# Design review: a minibinder for a PadR family regulator

The target was a DNA-binding PadR family transcriptional regulator from Micrococcaceae.

Target sequence: MILARLILGLLTLAPMTGYDLKKHFDSSINHVWNADKAQIYRTLNKLVEDGFAVVEIVPQENYPDRQEHHITAAGRRALAEWLRDGLDPEPVREPFLARLFFSGDLEREQVDAMLRARRSEVTDRMEHYEGQREDLGDVSGFDRRAYLMAATLEREIARTEAELKWLRRVERNLP

Starting binder: MSPRLRFLRRKFERAKRRRERGRDVGLGLLALLATVIRAADDSPGDREDFADLIEEIWRFMRQ

Backbone model:
């Protein structure tokens, strides 16, 4: 459901193949949503079946034909409706916290290792996000659409910073 | 060239240099593309110059 809406959002900017979309989910929108190739193509097929996108076959020499997807008027309306709707409360899903919550029966050294591994993961993620922020550079002159795209990254940076601070405190105070 | 167009082209050139060095510029390019599309709608007198930039950015993103 969310994946379909994100694909429609990308298609408002340009017609795209499934390959183009996969590149966006691996790069430009990766901090928002992850999707594998099978999910993307399955979702594209559904969008076409529902009349929200149409396929343009672009012949290629020595390669399979390129299937470019174009958002329809119905697709644009569906996206706009979704953007105006209120959000349902999201269920809490925190696999690391779930694990940590019951880790009191582990040996001290095992908990230390778990926390260090998480801190390493979060540090790597922070470095990646800081690189993306640096690559964005000066965001002056962005319109509202571009500003909000960048703002989603800043929110992930803020969350990651908070997790690093929390991890350091837990490690320091672990009995 | 208008100051806004010059600014947006500078951002595009920066993104191209950074990708050449292996950086992930995808979010920046997407945001830039959205901004240039809006600028083209807002500036009828410069529309062709912004349209050229849109095409250049899109072609670069697909590489």
């Amino acid at each position: 459901m969310i994946l379909a809406r994100l694909i429609l959002g990308l298609l408002t900017l340009a017609p795209m193949t499934g390959y183009d979309l996969k590149k966006h989910f691996d790069s430009s929108i990766n901090h928002v949503w992850n999707a594998d190739k099978a999910q993307i193509y399955r979702t594209l097929n559904k969008l076409v079946e529902d009349g929200f996108a149409v396929v343009e076959i672009v012949p290629q020499e020595n390669y399979p034909d390129r299937q470019e997807h174009h958002i329809t008027a119905a697709g644009r309306r569906a996206l706009a409706e979704w953007l105006r709707d209120g959000l349902d409360p999201e269920p809490v899903r925190e696999p690391f916290l779930a694990r940590l919550f019951f880790s009191g029966d582990l040996e001290r050294e095992q908990v230390d290792a778990m926390l260090r591994a998480r801190r390493s993961e979060v540090t790597d993620r922070m470095e990646h996000y800081e690189g993306q922020r640096e690559d964005l550079g000066d965001v002056s002159g962005f319109d509202r659409r571009a500003y909000l795209m960048a703002a989603t990254l800043e929110r992930e940076i803020a969350r990651t910073e908070a997790e690093l601070k929390w991890l350091r405190r837990v490690e320091r105070n672990l009995p | 060239m208008s100051p806004r167009l010059r600014f947006l082209r500078r951002k595009f050139e920066r993104a191209k240099r950074r990708r050449e060095r292996g950086r992930d510029v995808g979010l920046g390019l997407l945001a830039l593309l959205a901004t240039v599309i809006r600028a083209a709608d807002d500036s009828p007198g410069d529309r062709e110059d912004f349209a050229d930039l849109i095409e250049e950015i899109w072609r670069f993103m697909r590489q």

Nothing was tested at the bench, so every structure and every effect on binding described here is a model's prediction.

## The loop and the third helix

Step 1, Asp24Tyr/Arg62Phe: a worse binder, by prediction. Asp24, in the loop after the binder's first helix, had hydrogen-bonded to target Ser27, whereas tyrosine found no lasting partner. Arg62, in the third helix, had formed salt bridges with target Asp20 and Glu68, which phenylalanine traded for packing against Met16, Asp20 and His24. Either polar loss could have mattered, and the starting design remained the reference.

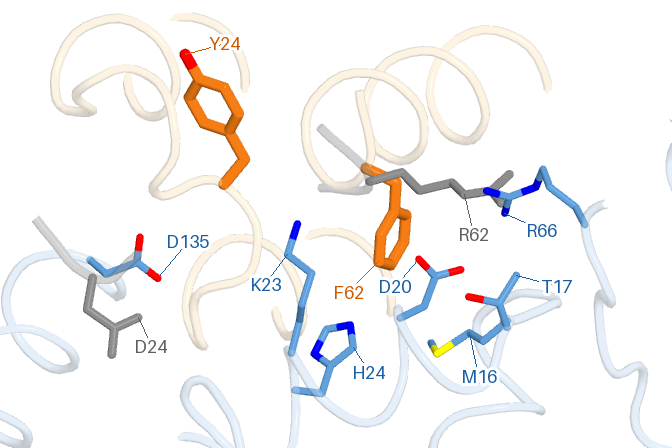
Asp24Tyr/Arg62Phe near target Asp20, Lys23 and His24, with old side chains in gray, new ones in orange and target residues in blue. Dashes in these pictures mark polar contacts in a single prediction; the discussion ignores those that don't recur across predictions.

## The second helix

In step 2, the binder was altered by Thr35Ser, and its predicted grip on the target tightened. Serine kept the hydrogen bond that threonine had made to target Asp143, while binder Phe7 gained contact with target Gly141 and binder Ala34 with Met149. Shedding a methyl group while retaining the hydroxyl may have let the second helix sit closer. This design became the reference.

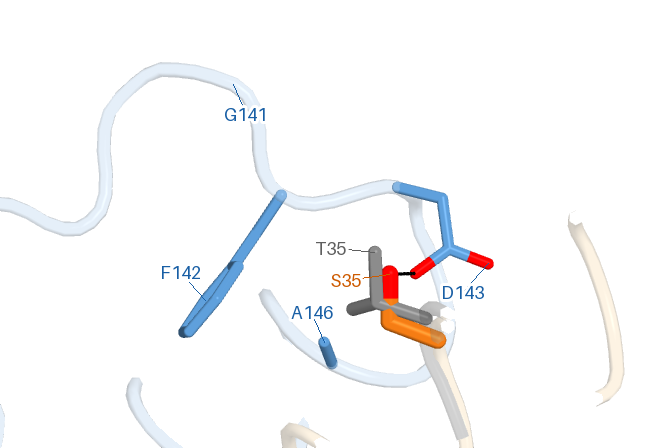
Thr35Ser beside target Phe142 and Asp143.

The computed verdict on step 3, Ala34Ile, was that binding worsened greatly. Alanine had rested against target Arg145 and Met149, and isoleucine reached Ala146 as well. However, binder Phe7 and Lys11 lost their contacts with the target loop spanning Asp138 to Phe142. The bulkier side chain probably wedged the two surfaces apart, and it was not kept.

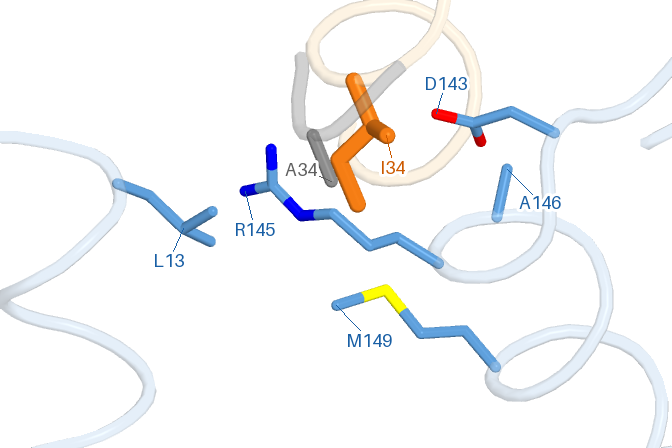
Ala34Ile against target Arg145, Ala146 and Met149.

Upon Leu30Ser/Leu33Trp in step 4, the complex was predicted to form far less readily. Binder Leu30 had nestled among target Leu10, Leu13, Ser28 and Met149, while Leu33 only grazed Leu13. The variant could not be placed reliably on the target. Removing a central hydrophobic side chain and adding a large ring nearby were both plausible causes, and both mutations were dropped.

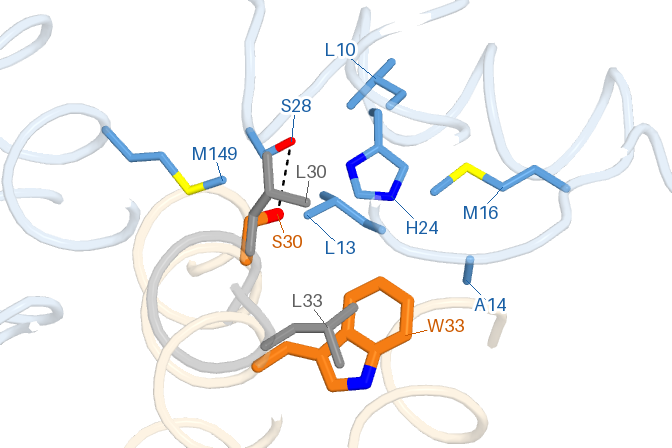
Leu30Ser/Leu33Trp with target Leu10, Leu13, Ser28 and Met149.

## Around target Ser27 and Ala14

Step 5, Asp24Met, gave a much worse binder in the model. Methionine lost the hydrogen bond to target Ser27 and made no consistent contact in its place. Binder Lys11 and Arg14 also lost hydrogen bonds to the target backbone from Glu134 to Leu136, suggesting that this loop residue helped position the first helix. Asp24 stayed.

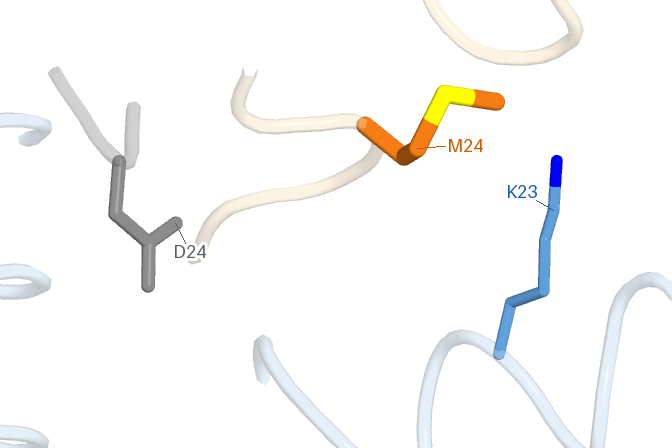
Asp24Met with target Lys23, the old binder overlaid on the new pose.

Step 6 introduced Trp58Ile, which tightened the modelled grip. Tryptophan, in the third helix, had lain across target Ala14, Met16 and Asp20, whereas isoleucine touched only Ala14. Binder Leu33 now packed against target Leu13, and binder Arg62 exchanged a backbone hydrogen bond with Lys23 for a bond to the backbone of Pro15. The smaller hydrophobic residue may have given its neighbours room to settle. It joined Ser35 in the reference.

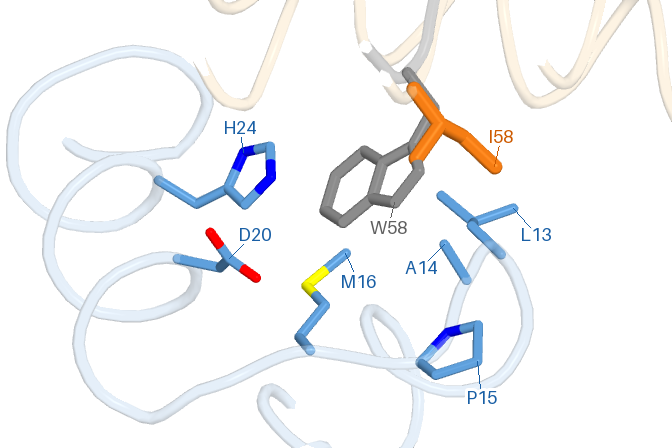
Trp58Ile near target Ala14, Met16 and Asp20.

For Asp24Gln in step 7, the predicted verdict was weaker binding. Glutamine merely brushed target Ser27 and Asp135, and the binder's first helix again lost the backbone hydrogen bonds made by Lys11 and Arg14. Polarity alone was evidently insufficient, perhaps because the site needed aspartate's short reach or its charge. The reference was unchanged.

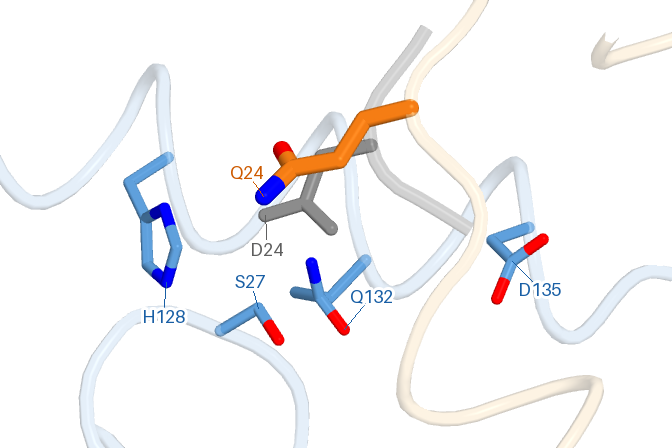
Asp24Gln near target Ser27 and Asp135.

## The start of the second helix

With Gly26Asp in step 8, the complex was expected to form much less readily. Binder Gly26 had made only glancing contact with target Ser27 and Ser28, yet replacing it left the model without a dependable binding arrangement. Glycine can matter for the space it leaves or the backbone shapes it allows, although the new charge was also a suspect. The mutation was discarded.

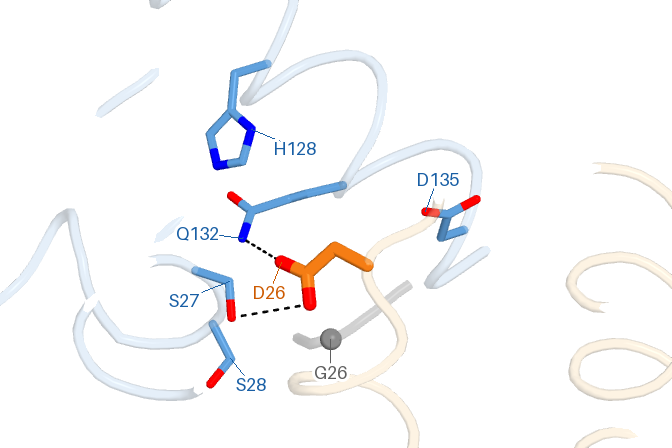
Gly26Asp with target Ser27, Ser28 and Asp135.

Step 9, Gly26Asn: a far worse predicted binder. Asparagine, similar in size to aspartate but neutral, likewise yielded no trustworthy complex. Charge alone therefore could not explain both results. Crowding against target Ser27 and Ser28, or a backbone that needed glycine, fitted better, and Gly26 was retained.

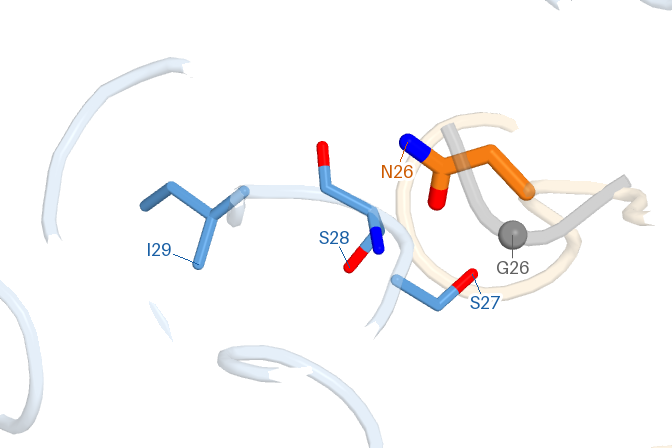
Gly26Asn near target Ser27, Ser28 and Ile29, the variant overlaid on the earlier design's pose.

## The first and second helices

Step 10 changed the binder by Phe7Asp, leaving its predicted grip about as it was. Phenylalanine, in the first helix, had leaned on target Gly141, and aspartate made no stable contact. Binder Lys11 also lost its hydrogen bonds to the target backbone, while binder Leu27 gained contact with Leu136. This edge of the interface appeared forgiving, but with no gain, Phe7 stayed.

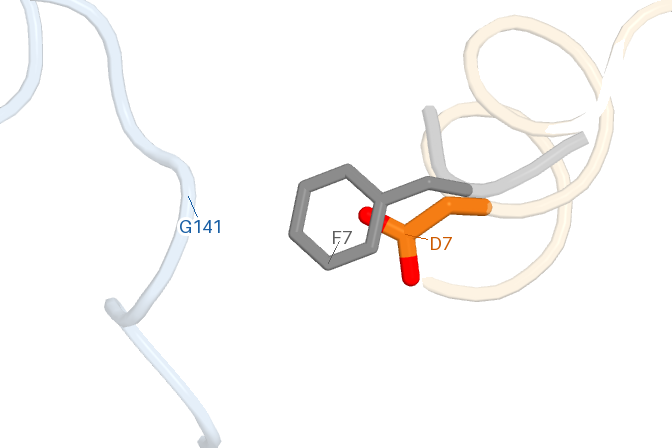
Phe7Asp beside target Gly141.

In step 11, the verdict on Leu27Pro was a steep fall in computed binding. Leucine, early in the second helix, had packed against target Ser28, His31, Met149 and Leu153. Proline kept Ser28 and touched Gln132 but gave up the rest, and binder Arg23 lost its salt bridge to target Asp135. The compact ring probably could not fill the hydrophobic site, so Leu27 remained.

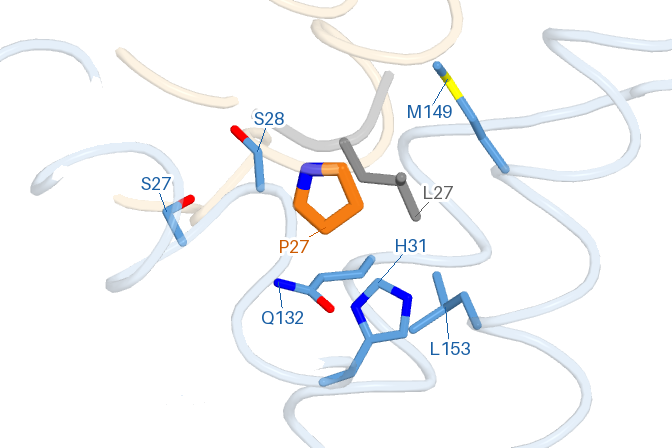
Leu27Pro among target Ser28, His31, Gln132, Met149 and Leu153.

After Lys11Tyr in step 12, the modelled complex formed about as readily as before. Lysine, in the first helix, had hydrogen-bonded to the backbone of target Leu136 and Asp138 and lain against Phe142. Tyrosine kept the Leu136 bond and packed against Val139 and Phe142. Binder Leu8 and Ser35 also reached target Phe142, but binder Arg14 lost its backbone hydrogen bonds. Gains and losses seemingly cancelled, and the reference stood.

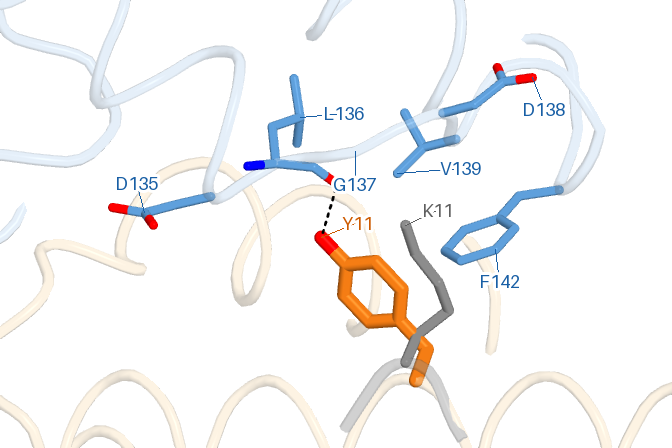
Lys11Tyr with target Leu136, Asp138, Val139 and Phe142.

Step 13, Lys11Ile, brought no appreciable change in predicted binding. Isoleucine could make neither of lysine's hydrogen bonds and instead packed against target Asp138 and Val139, while binder Phe7 and Leu8 met Phe142. As with tyrosine, nonpolar contact with this target loop seemed able to substitute for polar contact. Lys11 was kept.

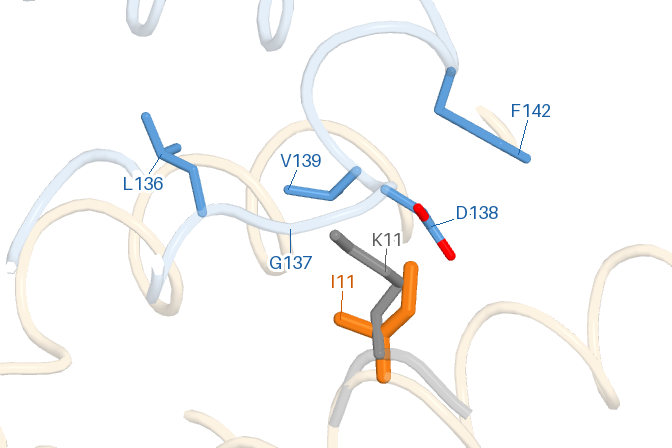
Lys11Ile against target Asp138, Val139 and Phe142.

In step 14, the binder received Leu27Asn, and its computed grip loosened sharply. Asparagine hydrogen-bonded to the backbone of target Ser28 and still touched Leu153, but lost His31 and Met149. Binder Arg23 again parted from target Asp135. Since proline had lost these same contacts, the site probably needed leucine's nonpolar bulk, for which a new hydrogen bond was poor compensation. The mutation was set aside.

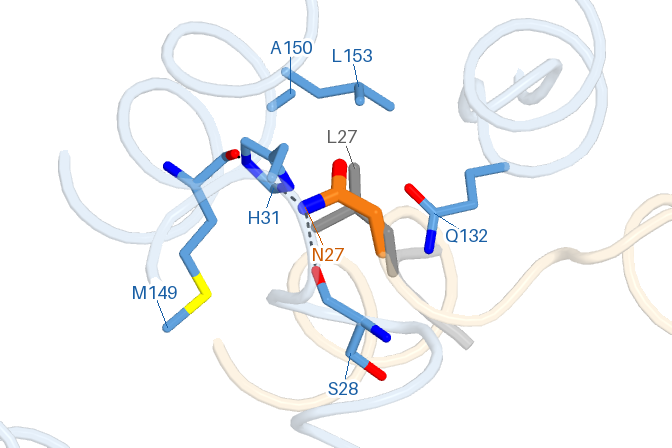
Leu27Asn among target Ser28, His31, Met149 and Leu153.

## The charged contacts and the face of the second helix

The predicted verdict on step 15, Arg14Glu/Asp24Asn, was that binding worsened. Binder Arg14 had hydrogen-bonded to the backbone of target Glu134 and Asp135, whereas glutamate held no regular contact and may have been repelled by these acids. Asn24 replaced the bond to target Ser27 with a backbone hydrogen bond to Asp135, and binder Arg18 lost its salt bridges to both acids. The mutations' effects could not be separated, and neither was kept.

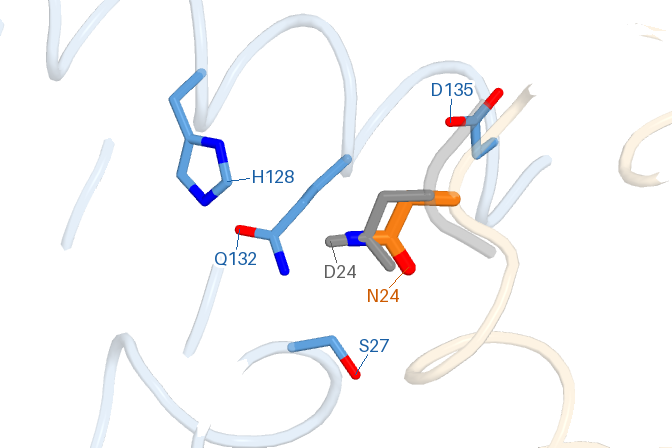
Asp24Asn near target Ser27, Gln132 and Asp135.

Upon Ala34Gln in step 16, the complex formed less readily in the model. Glutamine added target Leu13 and Ala146 to alanine's contacts with Arg145 and Met149, but binder Ala31 lost its hold on Ala146 and Met149. Like isoleucine, it seemed to gain contact at other residues' expense, though its flexibility may have softened the penalty. Ala34 stayed.

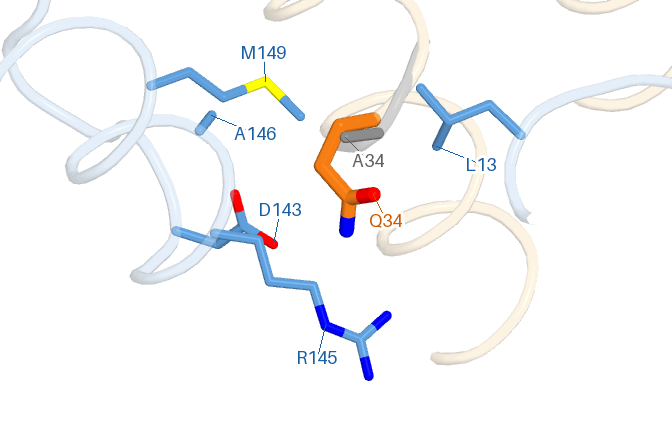
Ala34Gln with target Leu13, Arg145, Ala146 and Met149.

Step 17, Arg62Leu: a much worse binder, as computed. Leucine touched target Asp20 and Arg66 but forfeited the salt bridges to Asp20 and Glu68 and the hydrogen bond to the Pro15 backbone. Those interactions apparently outweighed any repulsion between the binder's arginine and target Arg66, a reading consistent with the phenylalanine in step 1. Arg62 was retained.

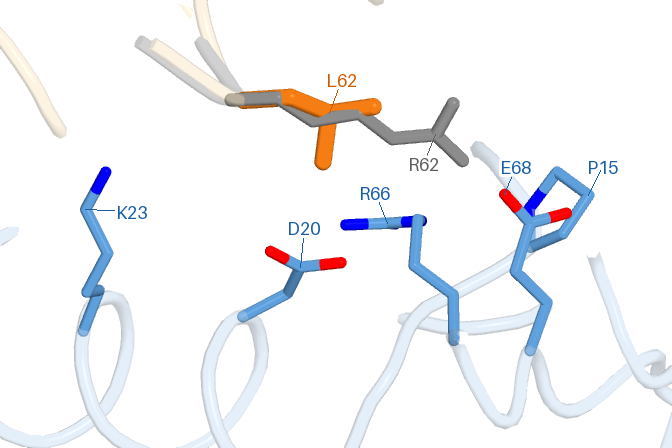
Arg62Leu near target Pro15, Asp20, Arg66 and Glu68.

In step 18, the binder was altered by Ala31Met/Met61Thr, and its predicted grip tightened. Binder Ala31 had touched target Phe142, Ala146 and Met149, and methionine extended that packing to Leu136 and Ala150. Thr61, in the third helix, preserved the backbone hydrogen bond to target Lys23. Binder Phe7 and Leu8 also gained contact with Phe142. Filling a hydrophobic recess was a plausible explanation, but neither mutation was tried alone, so the credit belonged to the pair. Both entered the reference.

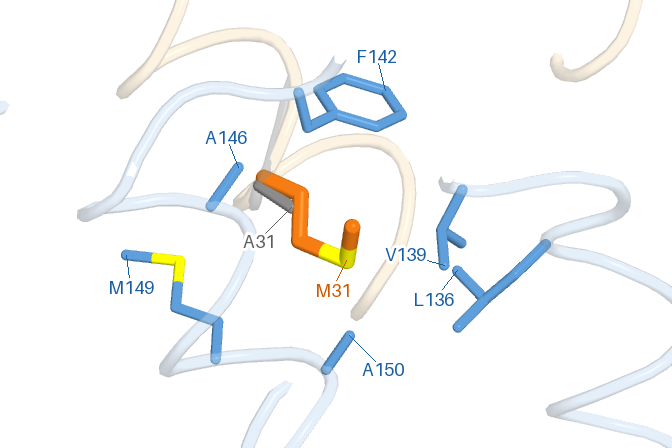
Ala31Met among target Leu136, Phe142, Ala146, Met149 and Ala150.

## The whole interface

The best design carried Ala31Met/Thr35Ser/Trp58Ile/Met61Thr. It was predicted to bind far better than the starting binder, and its interface was modelled with confidence.

Final binder: MSPRLRFLRRKFERAKRRRERGRDVGLGLLMLLASVIRAADDSPGDREDFADLIEEIIRFTRQ

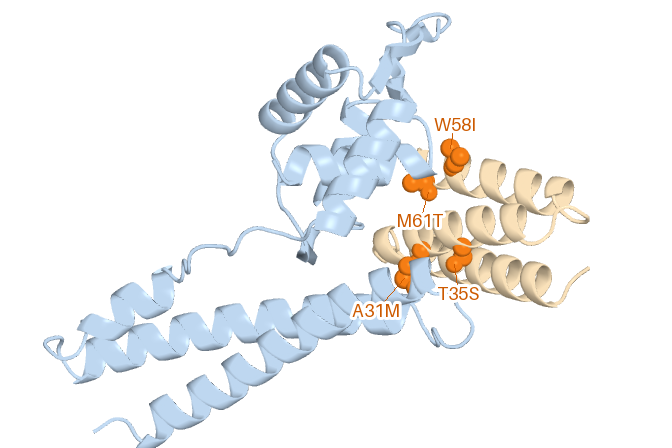
The whole final complex, with the target in pale blue, the binder in pale orange and the side chains that differ from the start as orange spheres.

The predictions favored a hydrophobic second helix as the heart of the interface. Binder Leu27 packed against target His31, Met149 and Leu153, and Leu30 against Leu10, Leu13 and Met149, although Leu30 was never changed alone. Met31, adopted together with Thr61, reached toward target Leu136 and Phe142. Around these, the model preferred restraint: glycine at binder position 26, alanine at 34, serine at 35 to bond with target Asp143, and isoleucine over tryptophan at 58.

Among the polar contacts, the predictions favored binder Asp24 bonded to target Ser27, and binder Arg62 paired with target Asp20 and Glu68. Binder Arg14, Arg18 and Arg23 complemented the acidic patch at target Glu134 and Asp135, but their individual worth was not isolated. Binder positions 7 and 11 tolerated quite different chemistry.

The changes to avoid, on these predictions, were adding a side chain at binder position 26, enlarging 34, putting proline or a polar residue at 27, and replacing Asp24 or Arg62. Extra contact at a mutated residue was a poor guide unless the surrounding interface also stayed seated.